# Tuning an antibody against a weevil fatty acid-binding protein

The target is a liver-like fatty acid-binding protein (isoform X1) from Dryophthorinae: MGLEGKYEEVKSEGFEAFFKALSAGRPEGQQPRGPPKTPNKSLSISINGDQVTVDRGEEFKPTYTLNKEVDVQGLGGKPVKTKAALAGDQLTVESTDENGTFKRVYALAGSELTVTYSSSKSGVPQATRVFKKL

The starting binder is an antibody Fv: VH: EVQLLESGGGLVRPGGSLRLSCAASEFNFNRGVMVWVRQAPGKGLEWVSAISGDGSSTYYADSVKSRFTISRDNSKNTLYLQMNSLRAEDTAVYYCARNDGDTFYGYSLWGRGTLVTVSS VL: QSVLTQPPSVSAAPGQKVAVSCSGSSSDPDFFIVSWYQQLPGTAPKLLIYDNGYRPSGIPDRFSGSKSGTSATLGITGLQTGDEADYYCGTPDFFRNSMVFGGGTRLTVL

The site on the target combines hydrophobic residues (Phe18, Phe19, Leu75, Phe102), basic ones (Arg56, Lys78, Arg104, Arg129) and a proline-rich loop around Pro35. All structures and binding effects here are computed by a model, not measured.

Binder residues are marked HC (heavy chain) or LC (light chain) and numbered sequentially along each chain; unmarked residues belong to the target. Each candidate is built on, and compared with, the best design so far, called the template.

## HC glycine 101 to phenylalanine, LC serine 27 to glycine

Q: What happens when CDR-H3 gains a ring and CDR-L1 loses a side chain?

A: The predicted effect is negative. In the template, HC Gly101 grazes Pro27 and Gln30, while LC Ser27 grazes Phe60 and Leu75. The candidate cannot be placed reliably, so crowding by the ring or a loosened loop are only guesses.

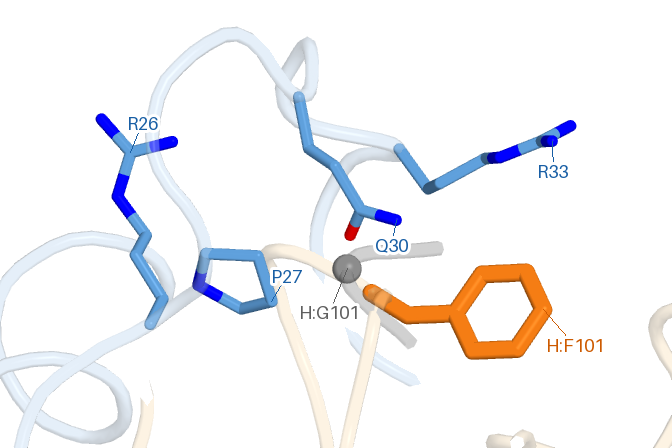
HC glycine 101 to phenylalanine near Arg26, Pro27 and Gln30, with the old residue gray, the new orange and the target blue. Only one of the repeated predictions is pictured each time, with dashes for its possible hydrogen bonds; the text counts only contacts that most of the models share.

## LC serine 27 to threonine, LC phenylalanine 31 to glycine

Q: How does CDR-L1 respond to an added methyl and a removed ring?

A: The predicted effect is strongly negative, and the binding pose is uncertain. LC Phe31 normally rests against Phe18 and Phe19. Glycine cannot fill that hydrophobic space, a likely cost, though the threonine may contribute.

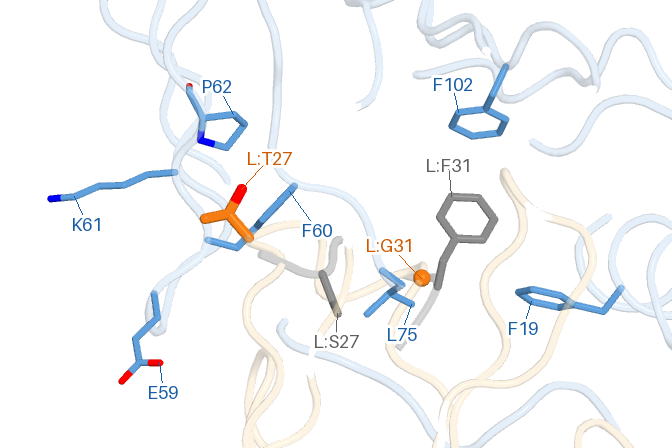
LC serine 27 to threonine and phenylalanine 31 to glycine, overlaid on the template pose near Phe19, Phe60 and Leu75.

## HC phenylalanine 104 to isoleucine, LC aspartate 28 to methionine

Q: Do aliphatic side chains suit these CDR-H3 and CDR-L1 positions?

A: Together they have a strongly negative predicted effect. HC Phe104 lies between the helix carrying Phe19 and the proline-rich loop, and LC Asp28 forms a salt bridge with Arg104. No dependable pose emerges; losing either the flat ring or the charge could be responsible.

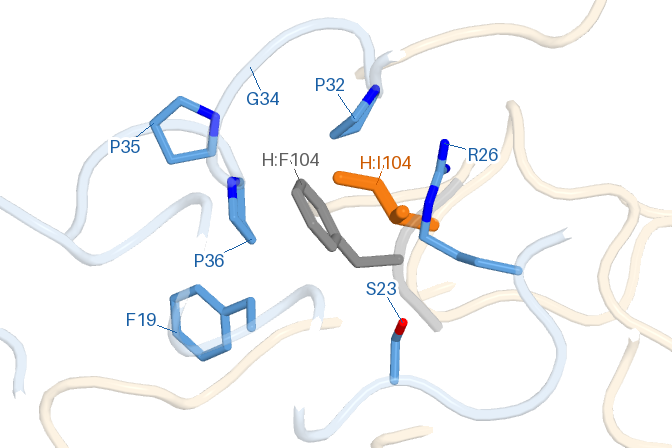
HC phenylalanine 104 to isoleucine, overlaid on the template pose near Phe19, Pro32 and Pro35.

## LC tyrosine 50 to methionine, LC phenylalanine 95 to serine

Q: What comes of replacing aromatics in the framework and CDR-L3?

A: The prediction is negative, with no trustworthy placement. LC Tyr50 only brushes Arg33, whereas LC Phe95 nestles against Val80, Ser95, Asp97 and Phe102. A small, polar serine probably leaves that patch uncovered.

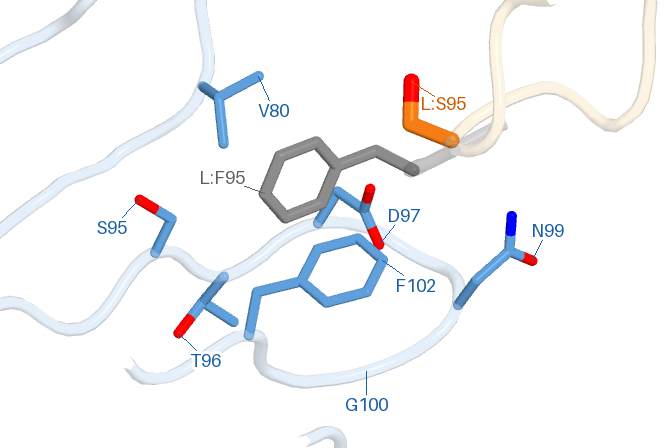
LC phenylalanine 95 to serine beside Val80, Asp97 and Phe102.

## HC asparagine 99 to glycine, HC tyrosine 107 to phenylalanine, LC arginine 96 to serine

Q: What does trimming side chains in both CDR3 loops do?

A: Its predicted effect is strongly negative. HC Asn99 skims Ala24, and HC Tyr107 has no lasting target contact. LC Arg96 leans on Lys78 despite their like charges. With the pose unresolved, lost packing and altered loop shape both remain possible causes.

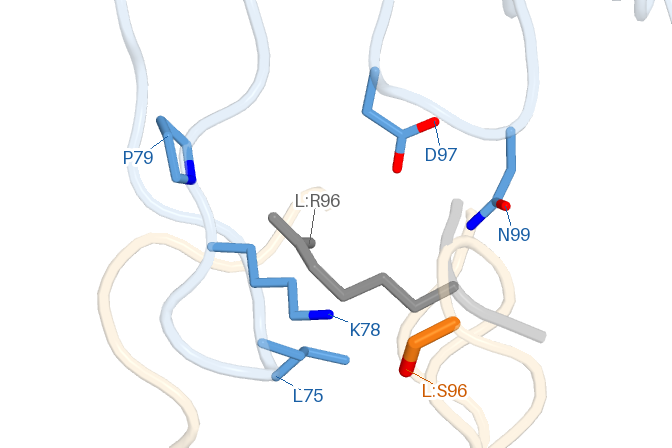
LC arginine 96 to serine beside Lys78 and Pro79.

## HC aspartate 102 to serine, HC tyrosine 105 to histidine

Q: How does CDR-H3 fare with one acid fewer and a smaller ring?

A: The predicted effect is positive, and this candidate replaces the starting design as the template. HC Ser102 keeps the aspartate's faint contacts with Gln30 and Arg33, though not Arg26. HC His105 still meets Phe19 but gives up Ser23, and LC Pro29 leaves Arg56. These contacts do not explain the gain.

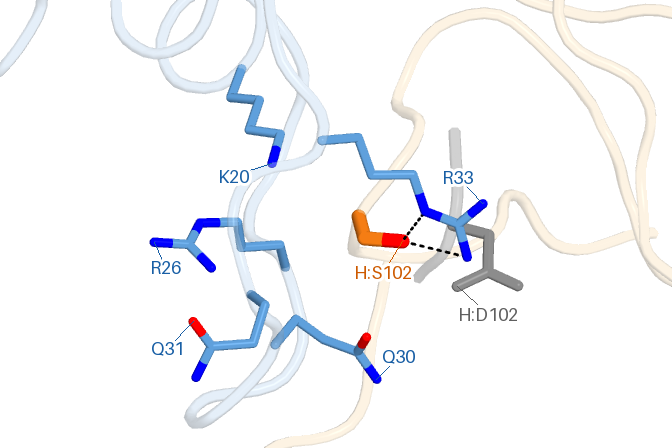
HC aspartate 102 to serine near Arg26, Gln30 and Arg33.

## LC tyrosine 54 to serine, LC aspartate 93 to threonine

Q: Do small hydroxyl side chains fit here in CDR-L2 and CDR-L3?

A: The predicted effect is negative by a wide margin. LC Tyr54 starts out against Lys37, hydrogen-bonded to the Pro35 backbone, and LC Asp93 against Leu75. Serine may be too short to reach the proline-rich loop, but there is no reliable pose to check.

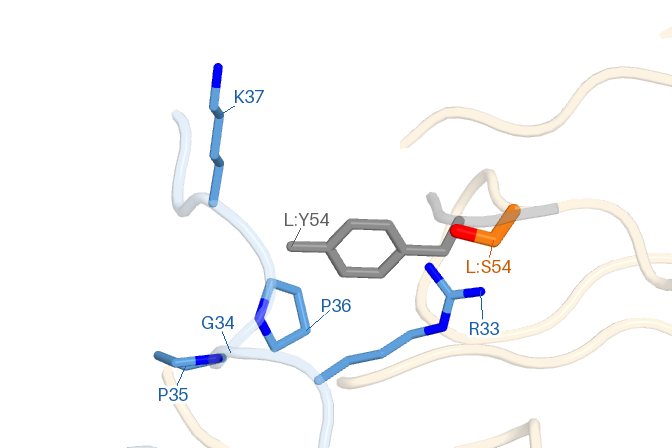
LC tyrosine 54 to serine beside Pro35, Pro36 and Lys37.

## HC asparagine 30 to glycine, HC serine 102 to aspartate

Q: What if the CDR-H3 acid returns alongside a glycine in CDR-H1?

A: This pair has a negative predicted effect. HC position 30 loses light contacts with Arg26 and Glu28, as does HC position 102 with Gln30 and Arg33. LC Arg96 also comes near the like-charged Lys78. The result fits a preference for HC Ser102 without isolating it.

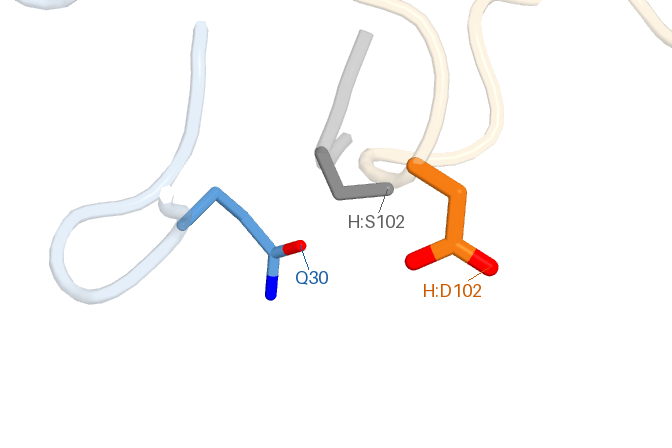
HC serine 102 to aspartate near Gln30, with the template overlaid on the candidate's pose.

## LC serine 26 to aspartate, LC serine 27 to methionine

Q: What follows from enlarging neighboring serines in CDR-L1?

A: The predicted effect is positive, so both mutations enter the template. LC Asp26 keeps the contact with Gln73, while LC Met27 settles against Gly76, replacing serine's glancing contacts. New hydrogen bonds join the LC Asp28 and Gly74 backbones, and LC Asp93 to the Gly77 backbone. A closer fit along this glycine-rich loop plausibly explains the gain.

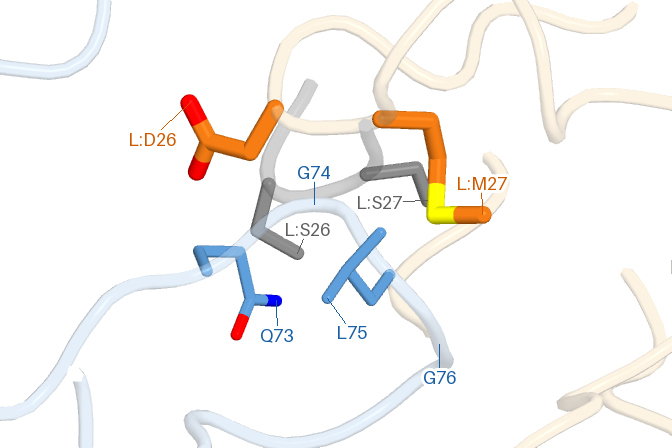
LC serine 26 to aspartate and serine 27 to methionine beside Gln73 through Gly76.

## HC glycine 32 to glutamine, HC phenylalanine 104 to threonine

Q: How do polar replacements in CDR-H1 and CDR-H3 perform?

A: They come out negative in the prediction. HC Gln32 gains only a faint touch on Glu28. HC Phe104 rests on Lys20 and Arg33 in this template, whereas threonine merely grazes Phe19. The pose shifts, breaking contacts between HC His105 and Phe19, LC Asp26 and Gln73, and LC Phe94 and Lys121. The ring may help seat the whole binder.

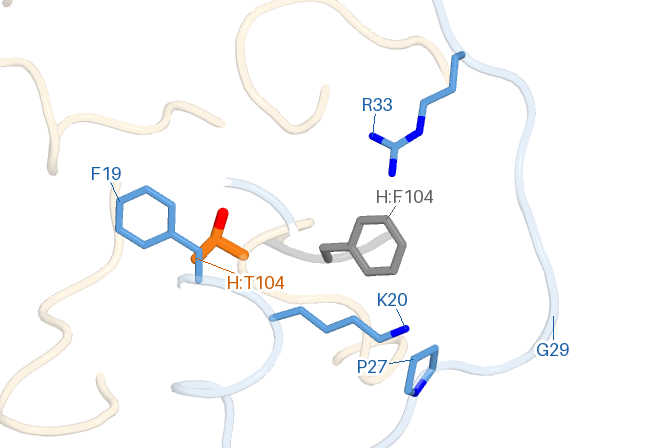
HC phenylalanine 104 to threonine near Phe19, Lys20 and Arg33.

## HC phenylalanine 104 to leucine, LC aspartate 28 to glutamine

Q: What if one position stays hydrophobic and the other polar?

A: The predicted effect is strongly negative, with no settled pose. LC Asp28 pairs with Arg56 and Arg104 in the template, through salt bridges that neutral glutamine cannot form. Leucine lacks the broad face of HC Phe104, so either loss could matter.

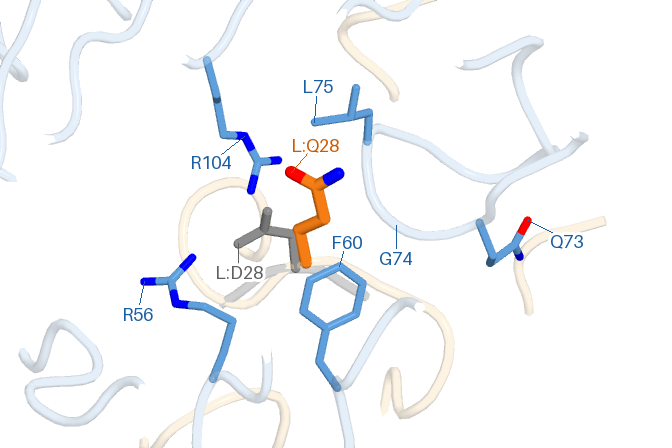
LC aspartate 28 to glutamine, overlaid on the template pose near Arg56, Phe60 and Arg104.

## LC aspartate 26 to serine, LC phenylalanine 31 to tyrosine, LC phenylalanine 95 to methionine

Q: How do a restored serine, an added hydroxyl and a flexible hydrophobic side chain combine?

A: The predicted effect is strongly positive, and all three join the template. LC Ser26 still meets Gln73. LC Tyr31 retains Phe18, Phe19, Leu75 and Phe102 but leaves Tyr117. LC Met95 gives up Leu75 and Thr101, still covers the Val80 and Phe102 patch, and adds a backbone hydrogen bond to Lys121. LC Asp30 gains a salt bridge with Arg104. The loops may seat better, though no single mutation can take the credit.

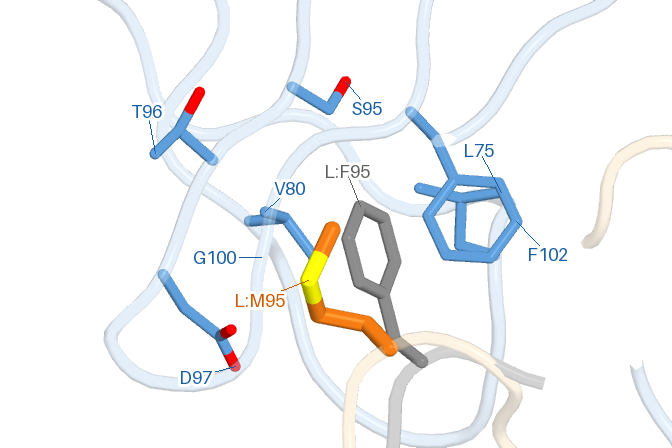
LC phenylalanine 95 to methionine beside Val80, Thr96 and Phe102.

## LC methionine 27 to serine, LC arginine 96 to serine

Q: What does shortening two long side chains do?

A: It has a strongly negative predicted effect and leaves the pose in doubt. LC Met27 lies against Gly76, and LC Arg96 hydrogen-bonds to the backbone of Lys78 and Pro79. Those contacts seem to outweigh any relief from charge repulsion.

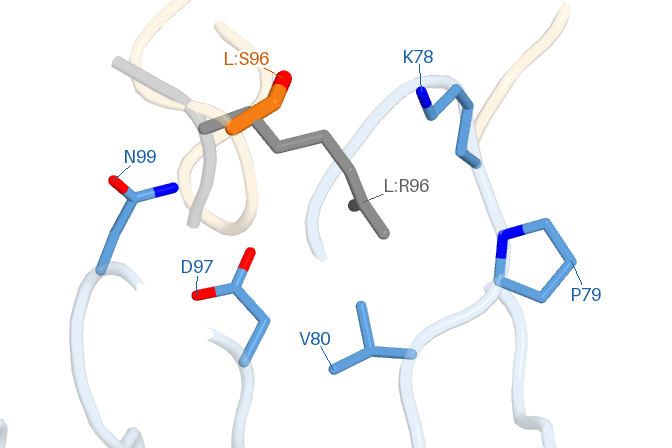
LC arginine 96 to serine, overlaid on the template pose near Lys78 and Pro79.

## LC tyrosine 31 to phenylalanine, LC tyrosine 54 to phenylalanine

Q: What happens when two rings shed their hydroxyls?

A: The predicted effect is negative, so the template stays. LC Phe31 trades Phe102 for Tyr117. LC Phe54 loses tyrosine's hydrogen bond to the Gly34 backbone and its contact with Pro36, and only skims Arg33. LC Asp93 gains contacts, but HC Asp62 loses its salt bridge with Lys78, and HC Phe104 leaves Glu16 and Pro35. A looser hold on the proline-rich loop may be the cause.

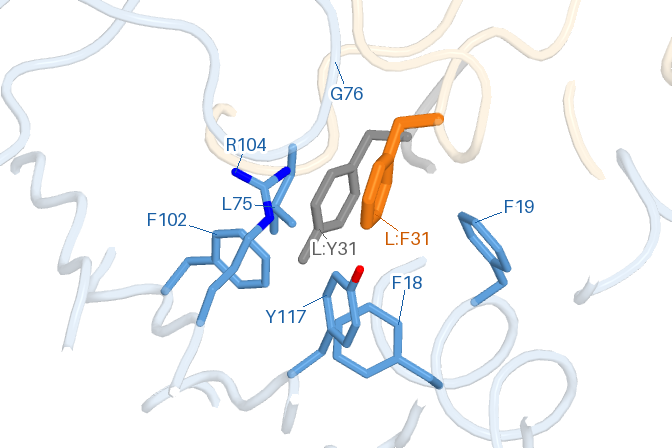
LC tyrosine 31 to phenylalanine among Phe18, Phe19, Phe102 and Tyr117.

## What this target wants

The best design overall is: VH: EVQLLESGGGLVRPGGSLRLSCAASEFNFNRGVMVWVRQAPGKGLEWVSAISGDGSSTYYADSVKSRFTISRDNSKNTLYLQMNSLRAEDTAVYYCARNDGSTFHGYSLWGRGTLVTVSS VL: QSVLTQPPSVSAAPGQKVAVSCSGSSMDPDYFIVSWYQQLPGTAPKLLIYDNGYRPSGIPDRFSGSKSGTSATLGITGLQTGDEADYYCGTPDFMRNSMVFGGGTRLTVL

It carries HC Ser102 and His105 with LC Met27, Tyr31 and Met95. Relative to the start, the predicted effect is strongly positive, and the interface is modeled with confidence.

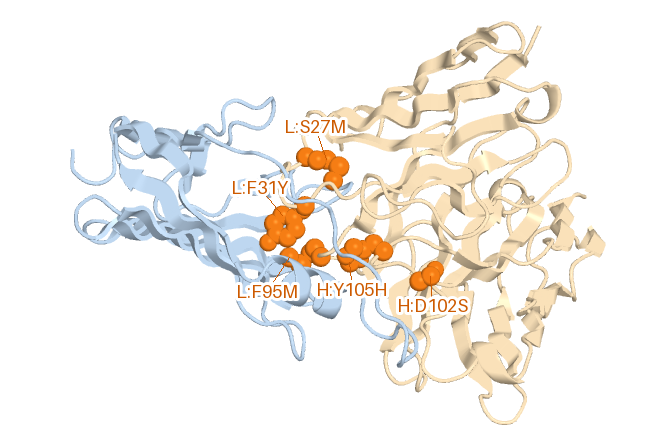
The final complex, with the target pale blue, the binder pale orange and the mutated side chains as orange spheres.

The predictions favor aromatic rings around Phe19, supplied by LC Tyr31, LC Phe94, HC Phe104 and HC His105. They also favor acids at LC positions 28 and 30, facing the target's arginines, and methionines at LC positions 27 and 95, against Gly76 and the Val80 patch. LC Tyr54 and LC Arg96 add hydrogen bonds to the backbone of target loops.

They disfavor candidates that remove the ring from HC Phe104, neutralize LC Asp28, or shrink LC position 31, 54, 95 or 96 to glycine or serine. Because every mutation comes with others, each of these preferences remains an inference.